The target was an ArsR-type helix-turn-helix domain protein from the Terrabacteria group. Its site was a largely helical, hydrophobic surface bordered by charged side chains, and an 89-residue minibinder lay against it with its first and third helices.

Target sequence: MNRVVLVAKALSDPVRVRMLEMLTQAADEAGAGKPGGMCVCHFVKELGMGQSRVSYHMRVLREAGLVAELQVGKWTYYSLQRYALTGFIRDLEDRLTAAAGE

Starting binder: ELSEEDIELFRLLKRAIKAALKLDNDEDSEEFRAFLEQFERFEEFLESFDPDDEEDYEAFADFYENVTKKVIKILRKLLSSDDDDDDDQ

A model of the two together, with the target as the first chain:
């Protein structure tokens, strides 16, 4: 399906935007060259919602390419895929310049 | 020419801006509130939108550009969420 529409849909919920903000902060705290990641349990605590609701939102983000999922033992971790966001920005910029007729 | 994909993307970007506004908790943003009012007026405009009317098409294109630039600015801020090192250098 069209990537720009898929990412825009994923961004159209305040819970998911909050999750991305949390993942961005986690990636920055991990330091340069490290992916960083957050356990699903942290989102349950911080957002005050059940694990199945967190998992649903993370599935939407993962299907849009915005997060990666990793199993570490019995724990599920999520990490930010910055490339998907920068690609979405480029896609939007390309649409803005499409009126130029290139 | 306006495509069905462009209209769908426009609606999704509107929702993304609303989601970002709630995340910022920026109660000081009279600019955001004014933008949302303009957004609502534009949605009323879309109900009577005539793609053959040159003025209608230009109005949509201008608003679409403004919405898109706003979303891009929000996303770029998200990607560099705690970079005070730049200090707008």
């Amino acid at each position: 399906m069209n990537r720009v529409v898929l990412v825009a849909k994923a961004l159209s919920d305040p819970v998911r935007v909050r999750m991305l903000e949390m993942l961005t902060q986690a990636a920055d705290e991990a330091g340069a060259g490290k992916p960083g990641g957050m356990c699903v349990c942290h989102f349950v605590k911080e957002l005050g919602m059940g694990q199945s609701r967190v998992s649903y939102h993370m599935r939407v983000l993962r299907e849009a390419g915005l997060v990666a999922e990793l199993q570490v033992g019995k724990w599920t971790y999520y990490s930010l895929q910055r490339y998907a966001l920068t690609g979405f920005i480029r896609d939007l910029e390309d649409r803005l310049t499409a009126a130029a007729g290139e | 020419e306006l495509s069905e994909e462009d209209i769908e993307l426009f609606r999704l970007l509107k929702r993304a801006i609303k989601a970002a506004l709630k995340l910022d908790n920026d109660e000081d943003s009279e600019e955001f509130r004014a933008f949302l009012e303009q957004f609502e007026r534009f949605e009323e405009f879309l109900e009577s939108f005539d793609p053959d009317d040159e003025e209608d098409y230009e109005a949509f294109a201008d608003f679409y550009e403004n919405v898109t630039k706003k979303v891009i600015k929000i996303l770029r801020k998200l990607l560099s969420s705690d970079d005070d090192d730049d200090d707008d250098q």

Every structure and binding outcome here was computed, and none was measured. Each variant was compared with the reference, meaning the best design up to that point.

We begin with A to L at position 19, in the binder's first helix, where alanine rested against the target's D13 and P14. The swap was a predicted loss for binding. No reliable bound arrangement emerged, so one can only infer that leucine was too bulky there.

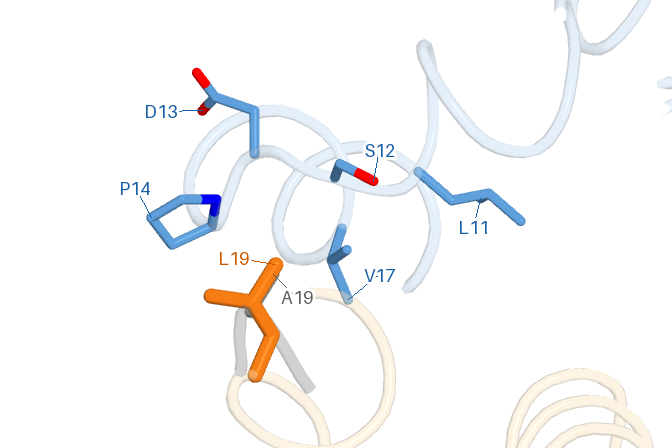
A to L at position 19 near target D13 and P14, with the old side chain gray, the new one orange and target residues blue. Throughout, dashed lines are the polar contacts of just the one model drawn; the text counts only contacts that most of the models share.

The next variant combined E to R at position 8, A to F at position 19 and Y to Q at position 64. Besides alanine's contacts, E8 had grazed target V5, and Y64 target R95. This binder was predicted to bind more loosely. Its placement was uncertain, and although crowding at 19 was plausible, any of the swaps could have contributed.

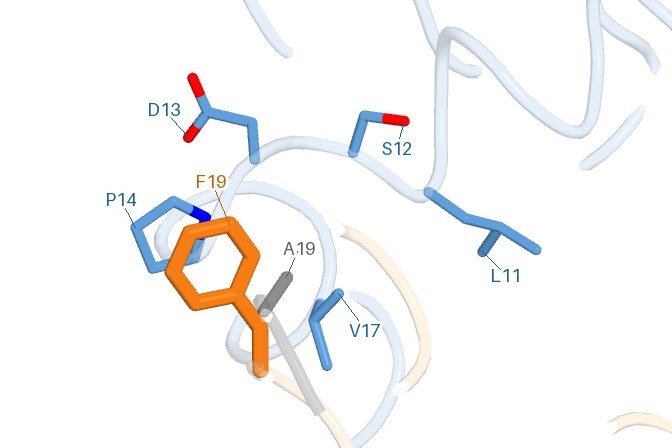
A to F at position 19, with target L11 through P14 and V17.

Then came A to V at position 16, where the first helix touched target L11. Bearing this swap, the binder was expected to bind more strongly, and it became the reference. Valine reached target A8 and S12 as well as L11, probably filling space that alanine had left empty. Binder E8 also gained a salt bridge to target K9.

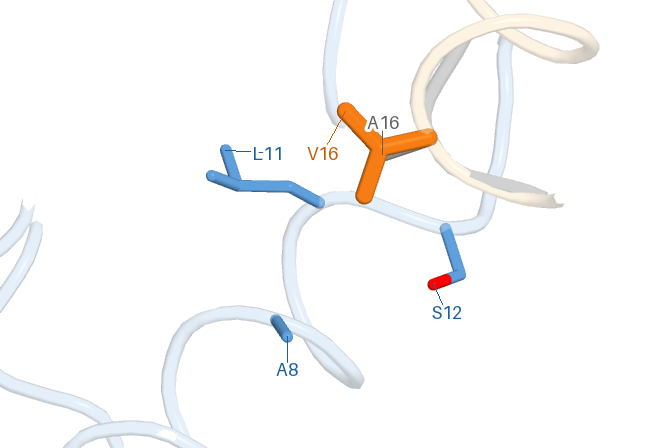
A to V at position 16, with target A8, L11 and S12.

V to M at position 16 replaced that same valine, set against target A8, L11 and S12. Put simply, the modelled binder stuck about as before, so valine stayed. Methionine kept those partners and reached target F88, suggesting that either hydrophobic side chain filled the space adequately.

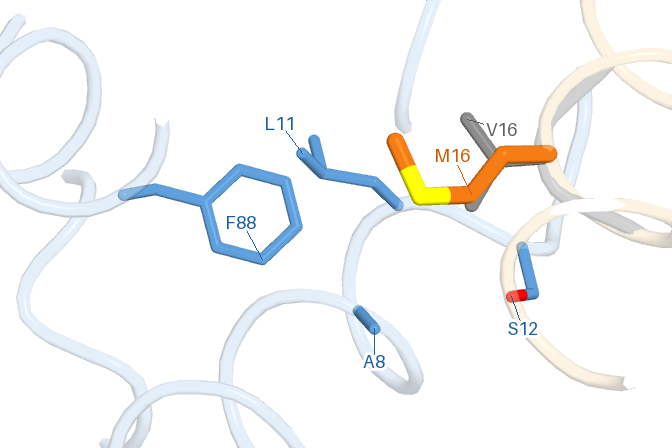
V to M at position 16, with target A8, L11, S12 and F88.

In the third helix, L to F at position 75 changed a leucine nestled against target L11, F88 and I89. Predicted affinity was essentially unchanged, and leucine remained. Phenylalanine kept L11 and I89, while binder V71 took over the F88 contact and binder L78 lost target L20. The ring seemed to rearrange the packing without improving it.

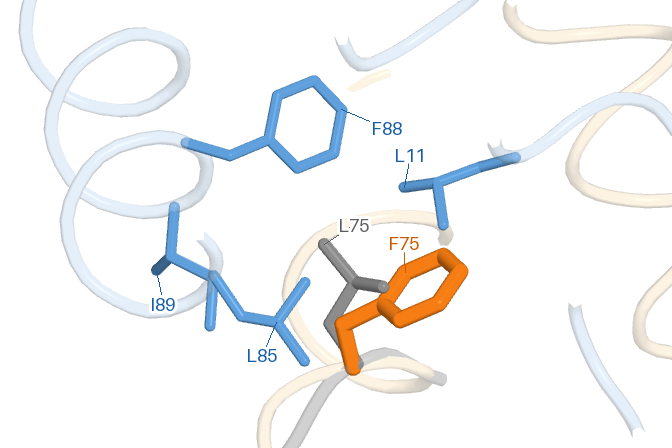
L to F at position 75, with target L11, L85, F88 and I89.

R to P at position 15 came with S to G at position 81. R15 had leaned on target S12, while S81 touched target T24 and hydrogen-bonded to D28. The pair was binding-neutral in the prediction and was set aside. Proline still met S12, and glycine made no lasting contact, so the serine's hydrogen bond appeared dispensable.

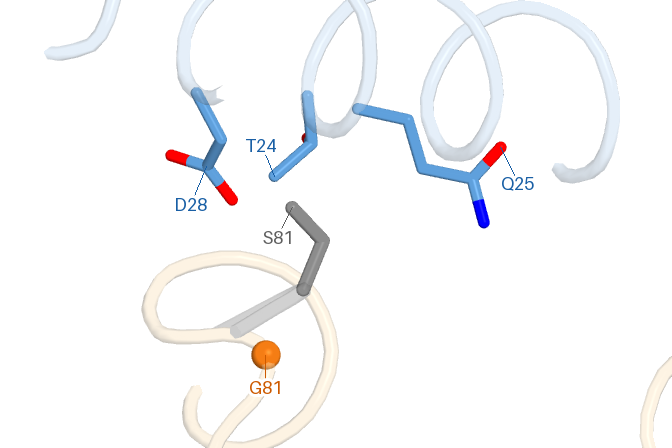
S to G at position 81, with target T24, Q25 and D28.

E to D at position 8 shortened the binder's salt-bridge partner for target K9. This variant was computed to bind much like the reference, which stood. Aspartate lost the bridge, implying that this pairing contributed little.

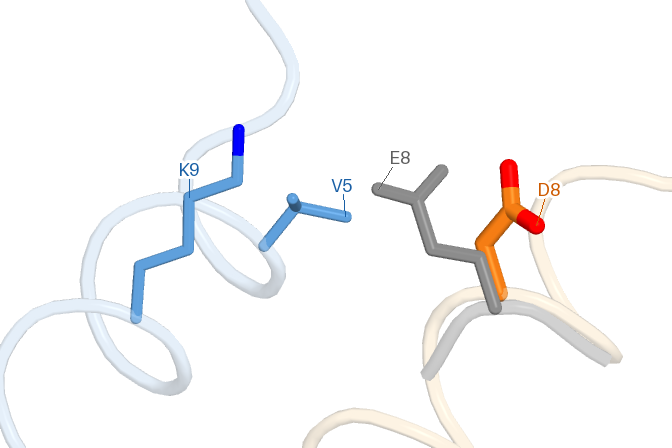
E to D at position 8, with target V5 and K9.

Another variant joined E to W at position 5, R to Q at position 15 and A to M at position 19. E5 had hydrogen-bonded to target N2, touched V5 and paired with R95; R15 had met S12, and A19 had met D13 and P14. With these swaps, the binder was predicted to bind less strongly. Tryptophan retained only a touch on N2, glutamine kept S12, and methionine added S12 to alanine's partners. The lost polar bonds or the bulk at 19 might explain it.

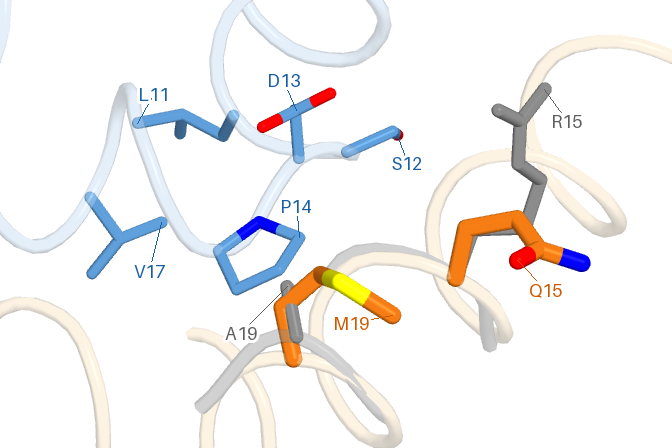
A to M at position 19 and R to Q at position 15, with target L11 through P14 and V17.

E to R at position 1 accompanied R to H at position 15. The binder's terminal E1 had made a backbone hydrogen bond to target E102, and R15 lay on S12. In the model, the binder stuck about as tightly as before, and neither swap was kept. The new arginine had no steady partner, while histidine still touched S12, a contact that apparently needed no particular side chain.

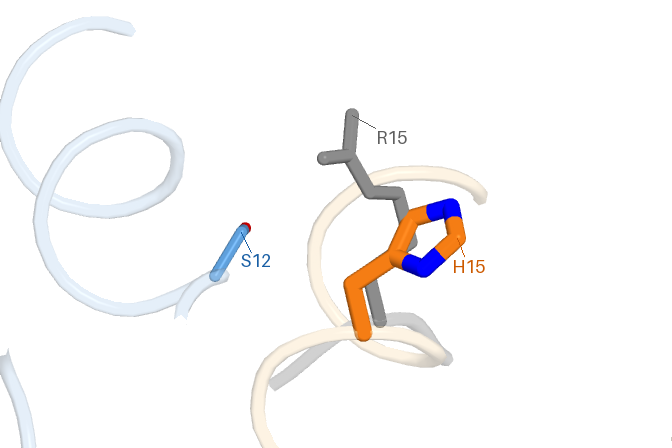
R to H at position 15, with target S12.

Next were E to N at position 5, I to V at position 72 and L to E at position 79. E5 had engaged target N2, V5 and R95, and I72 had packed against I89 and L92. L79 had lain against target R82 and L85, with a backbone hydrogen bond to R82. Predicted affinity fell sharply. No dependable complex was obtained. Placing a charge beside L85 may have been costly, but so may trimming the isoleucine or removing the charge at 5.

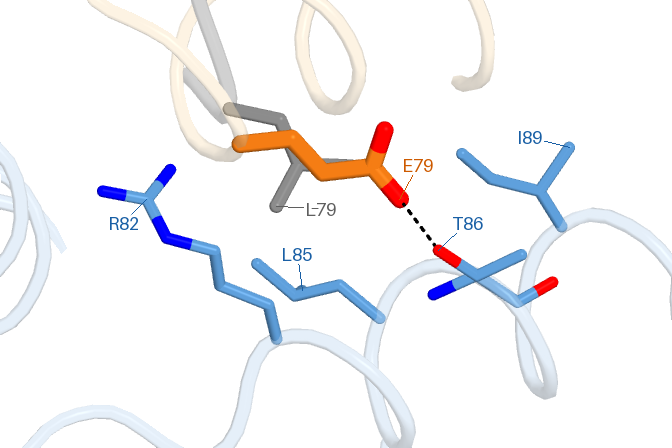
L to E at position 79, with target R82, L85, T86 and I89.

D to Y at position 82 altered a residue at the end of the third helix that only brushed target D28. The swap was computed to be neutral for binding and was not retained. Tyrosine found no stable partner, consistent with a peripheral position.

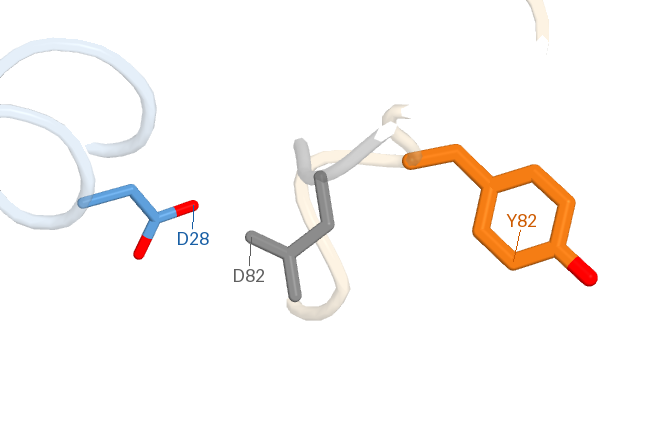
D to Y at position 82, with target D28.

L to I at position 75 revisited the leucine against target L11, F88 and I89. This binder was predicted to bind more tightly and became the reference. Isoleucine held those contacts and added target L85, while binder Y64 picked up target A99. Since the larger phenylalanine had brought no gain, shape probably mattered more than size, with isoleucine's branch near the backbone suiting this patch.

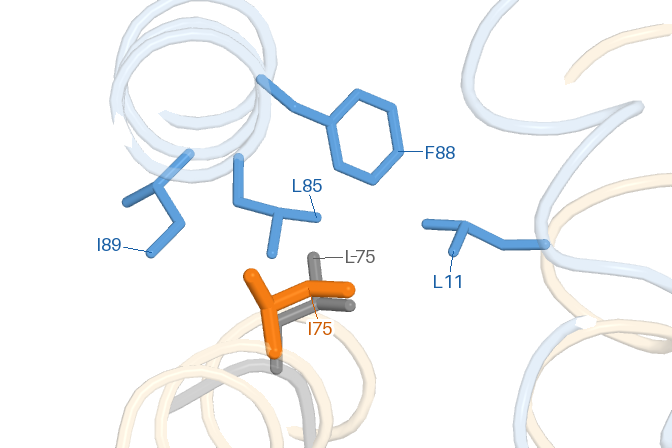
L to I at position 75, with target L11, L85, F88 and I89.

D to G at position 82 removed a side chain that now had no steady target contact. Carrying glycine, the binder was expected to bind with similar strength, so aspartate stayed. Glycine made no lasting contact either, again suggesting that little depended on this position.

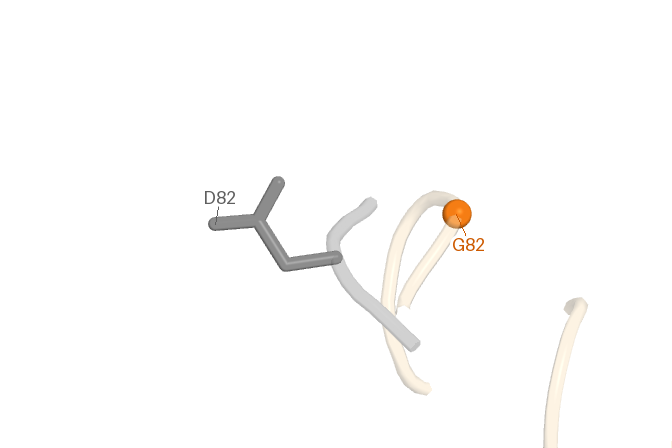
D to G at position 82, with no target residue close enough to be drawn.

E to S at position 1, E to M at position 65 and T to I at position 68 arrived together. E1 had no stable partner by then, while in the third helix E65 touched target L96, and T68 touched L92 and L96. The modelled binder stuck more tightly, and all three swaps entered the reference. Serine skimmed target A98, methionine spanned L96, A99 and A100, and isoleucine kept threonine's partners. Binder K69 gained L96, while Y64 lost L96 and A99. Covering target leucines with nonpolar side chains was a likely benefit, though no swap was tested alone.

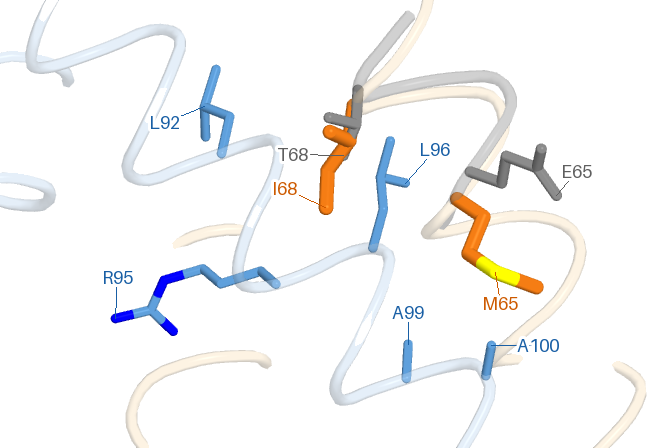
T to I at position 68 and E to M at position 65, with target L92, R95, L96, A99 and A100.

L to I at position 12 was paired with A to K at position 61. In the first helix, L12 had packed against target V5, A8 and K9; in the third, A61 had scarcely reached A99. Predicted affinity improved, and both swaps were carried forward. Isoleucine kept A8 and K9 but lost V5, while lysine lay against A99 and hydrogen-bonded to its backbone. That bond may have helped, although the credit could not be divided.

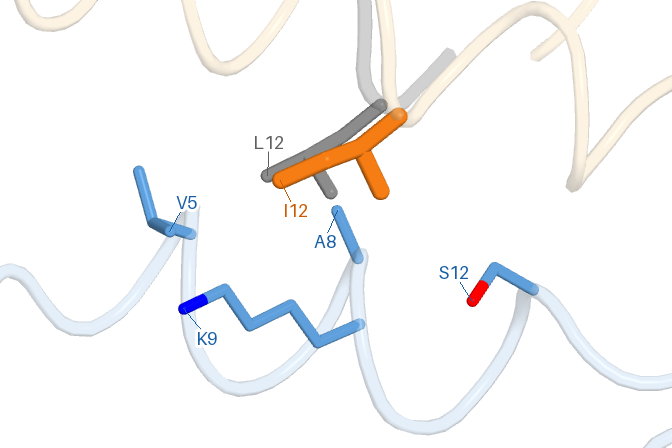
L to I at position 12, with target V5, A8, K9 and S12.

Then came R to K at position 15, S to A at position 81 and D to E at position 82. R15 had touched target S12, and S81 had grazed T24 and D28. Binder D82 now contacted target T24, formed a salt bridge with R82, and made a backbone hydrogen bond to the like-charged D28. The combination was predicted to be binding-neutral, leaving the reference in place. Lysine kept S12, alanine met target Q25, and glutamate had no steady contact. Binder K61 also lost its hydrogen bond, so these outlying polar contacts seemed individually modest.

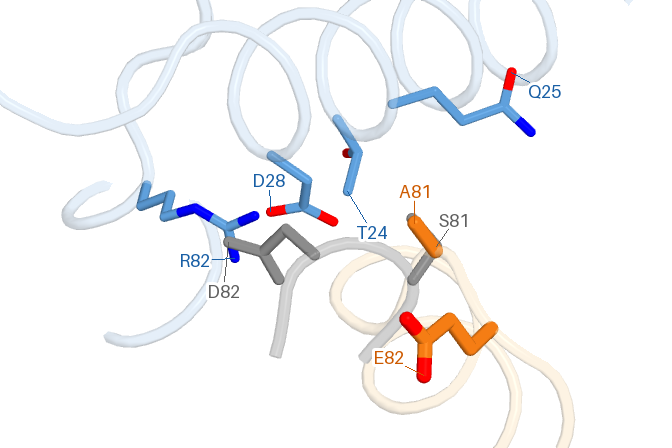
S to A at position 81 and D to E at position 82, with target T24, Q25, D28 and R82.

D to L at position 6 went with R to I at position 76. D6 had formed a salt bridge with target R95, and R76 had one with E93 while resting on I89. This variant was computed to bind more loosely. Leucine only brushed R95, and isoleucine made no lasting contact. Binder E5 also lost its bridge to R95, and K61 let go of A99. Losing charge pairs on both helices was the likely cause, though the swaps were not separated.

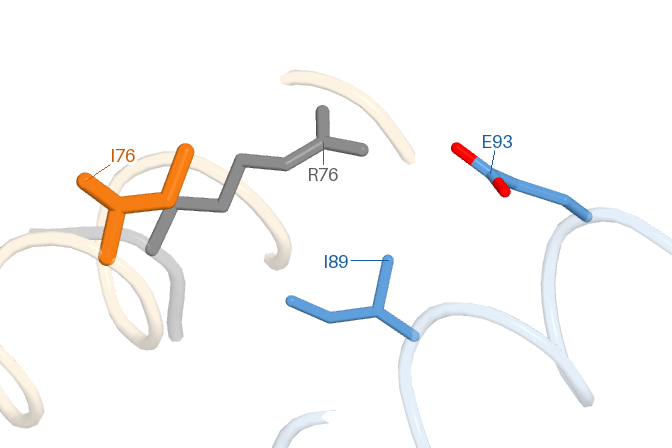
R to I at position 76, with target I89 and E93.

The best design overall was therefore the reference carrying S1, I12, V16, K61, M65, I68 and I75. It was predicted to bind far better than the starting binder, with a confidently modelled interface.

Final binder: SLSEEDIELFRILKRVIKAALKLDNDEDSEEFRAFLEQFERFEEFLESFDPDDEEDYEAFKDFYMNVIKKVIKIIRKLLSSDDDDDDDQ

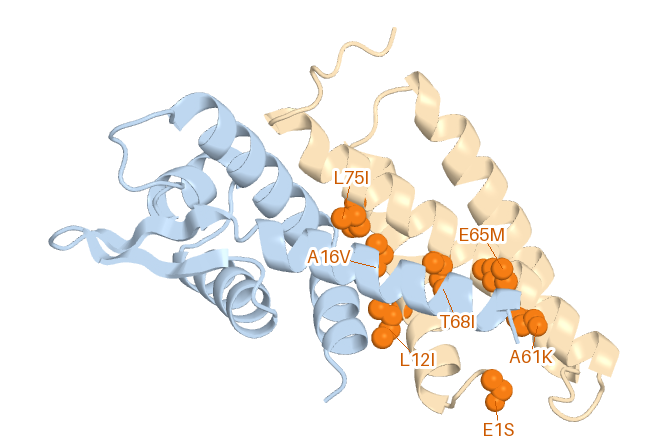
The final complex, with the target pale blue, the binder pale orange and side chains that differ from the start as orange spheres.

So what did this target want? The predictions favored closely fitted hydrophobic side chains: valine or methionine at binder position 16 against target A8 and L11, and isoleucine at 75 against L85, F88 and I89. Binder I72 and L79 extended that surface. M65 with I68 was favored along target L92 to A100, as was I12 with K61, although the evidence came only from combined swaps.

Around this core, the predictions favored keeping acidic residues at binder positions 5 and 6 for target R95, and arginine at 76 for target E93. Positions 8, 15, 81 and 82 tolerated the swaps made in neutral variants. The changes to avoid were enlarging alanine 19 beside target D13 and P14 and, less certainly, putting a charge at 79 or stripping away the salt bridges to R95 and E93.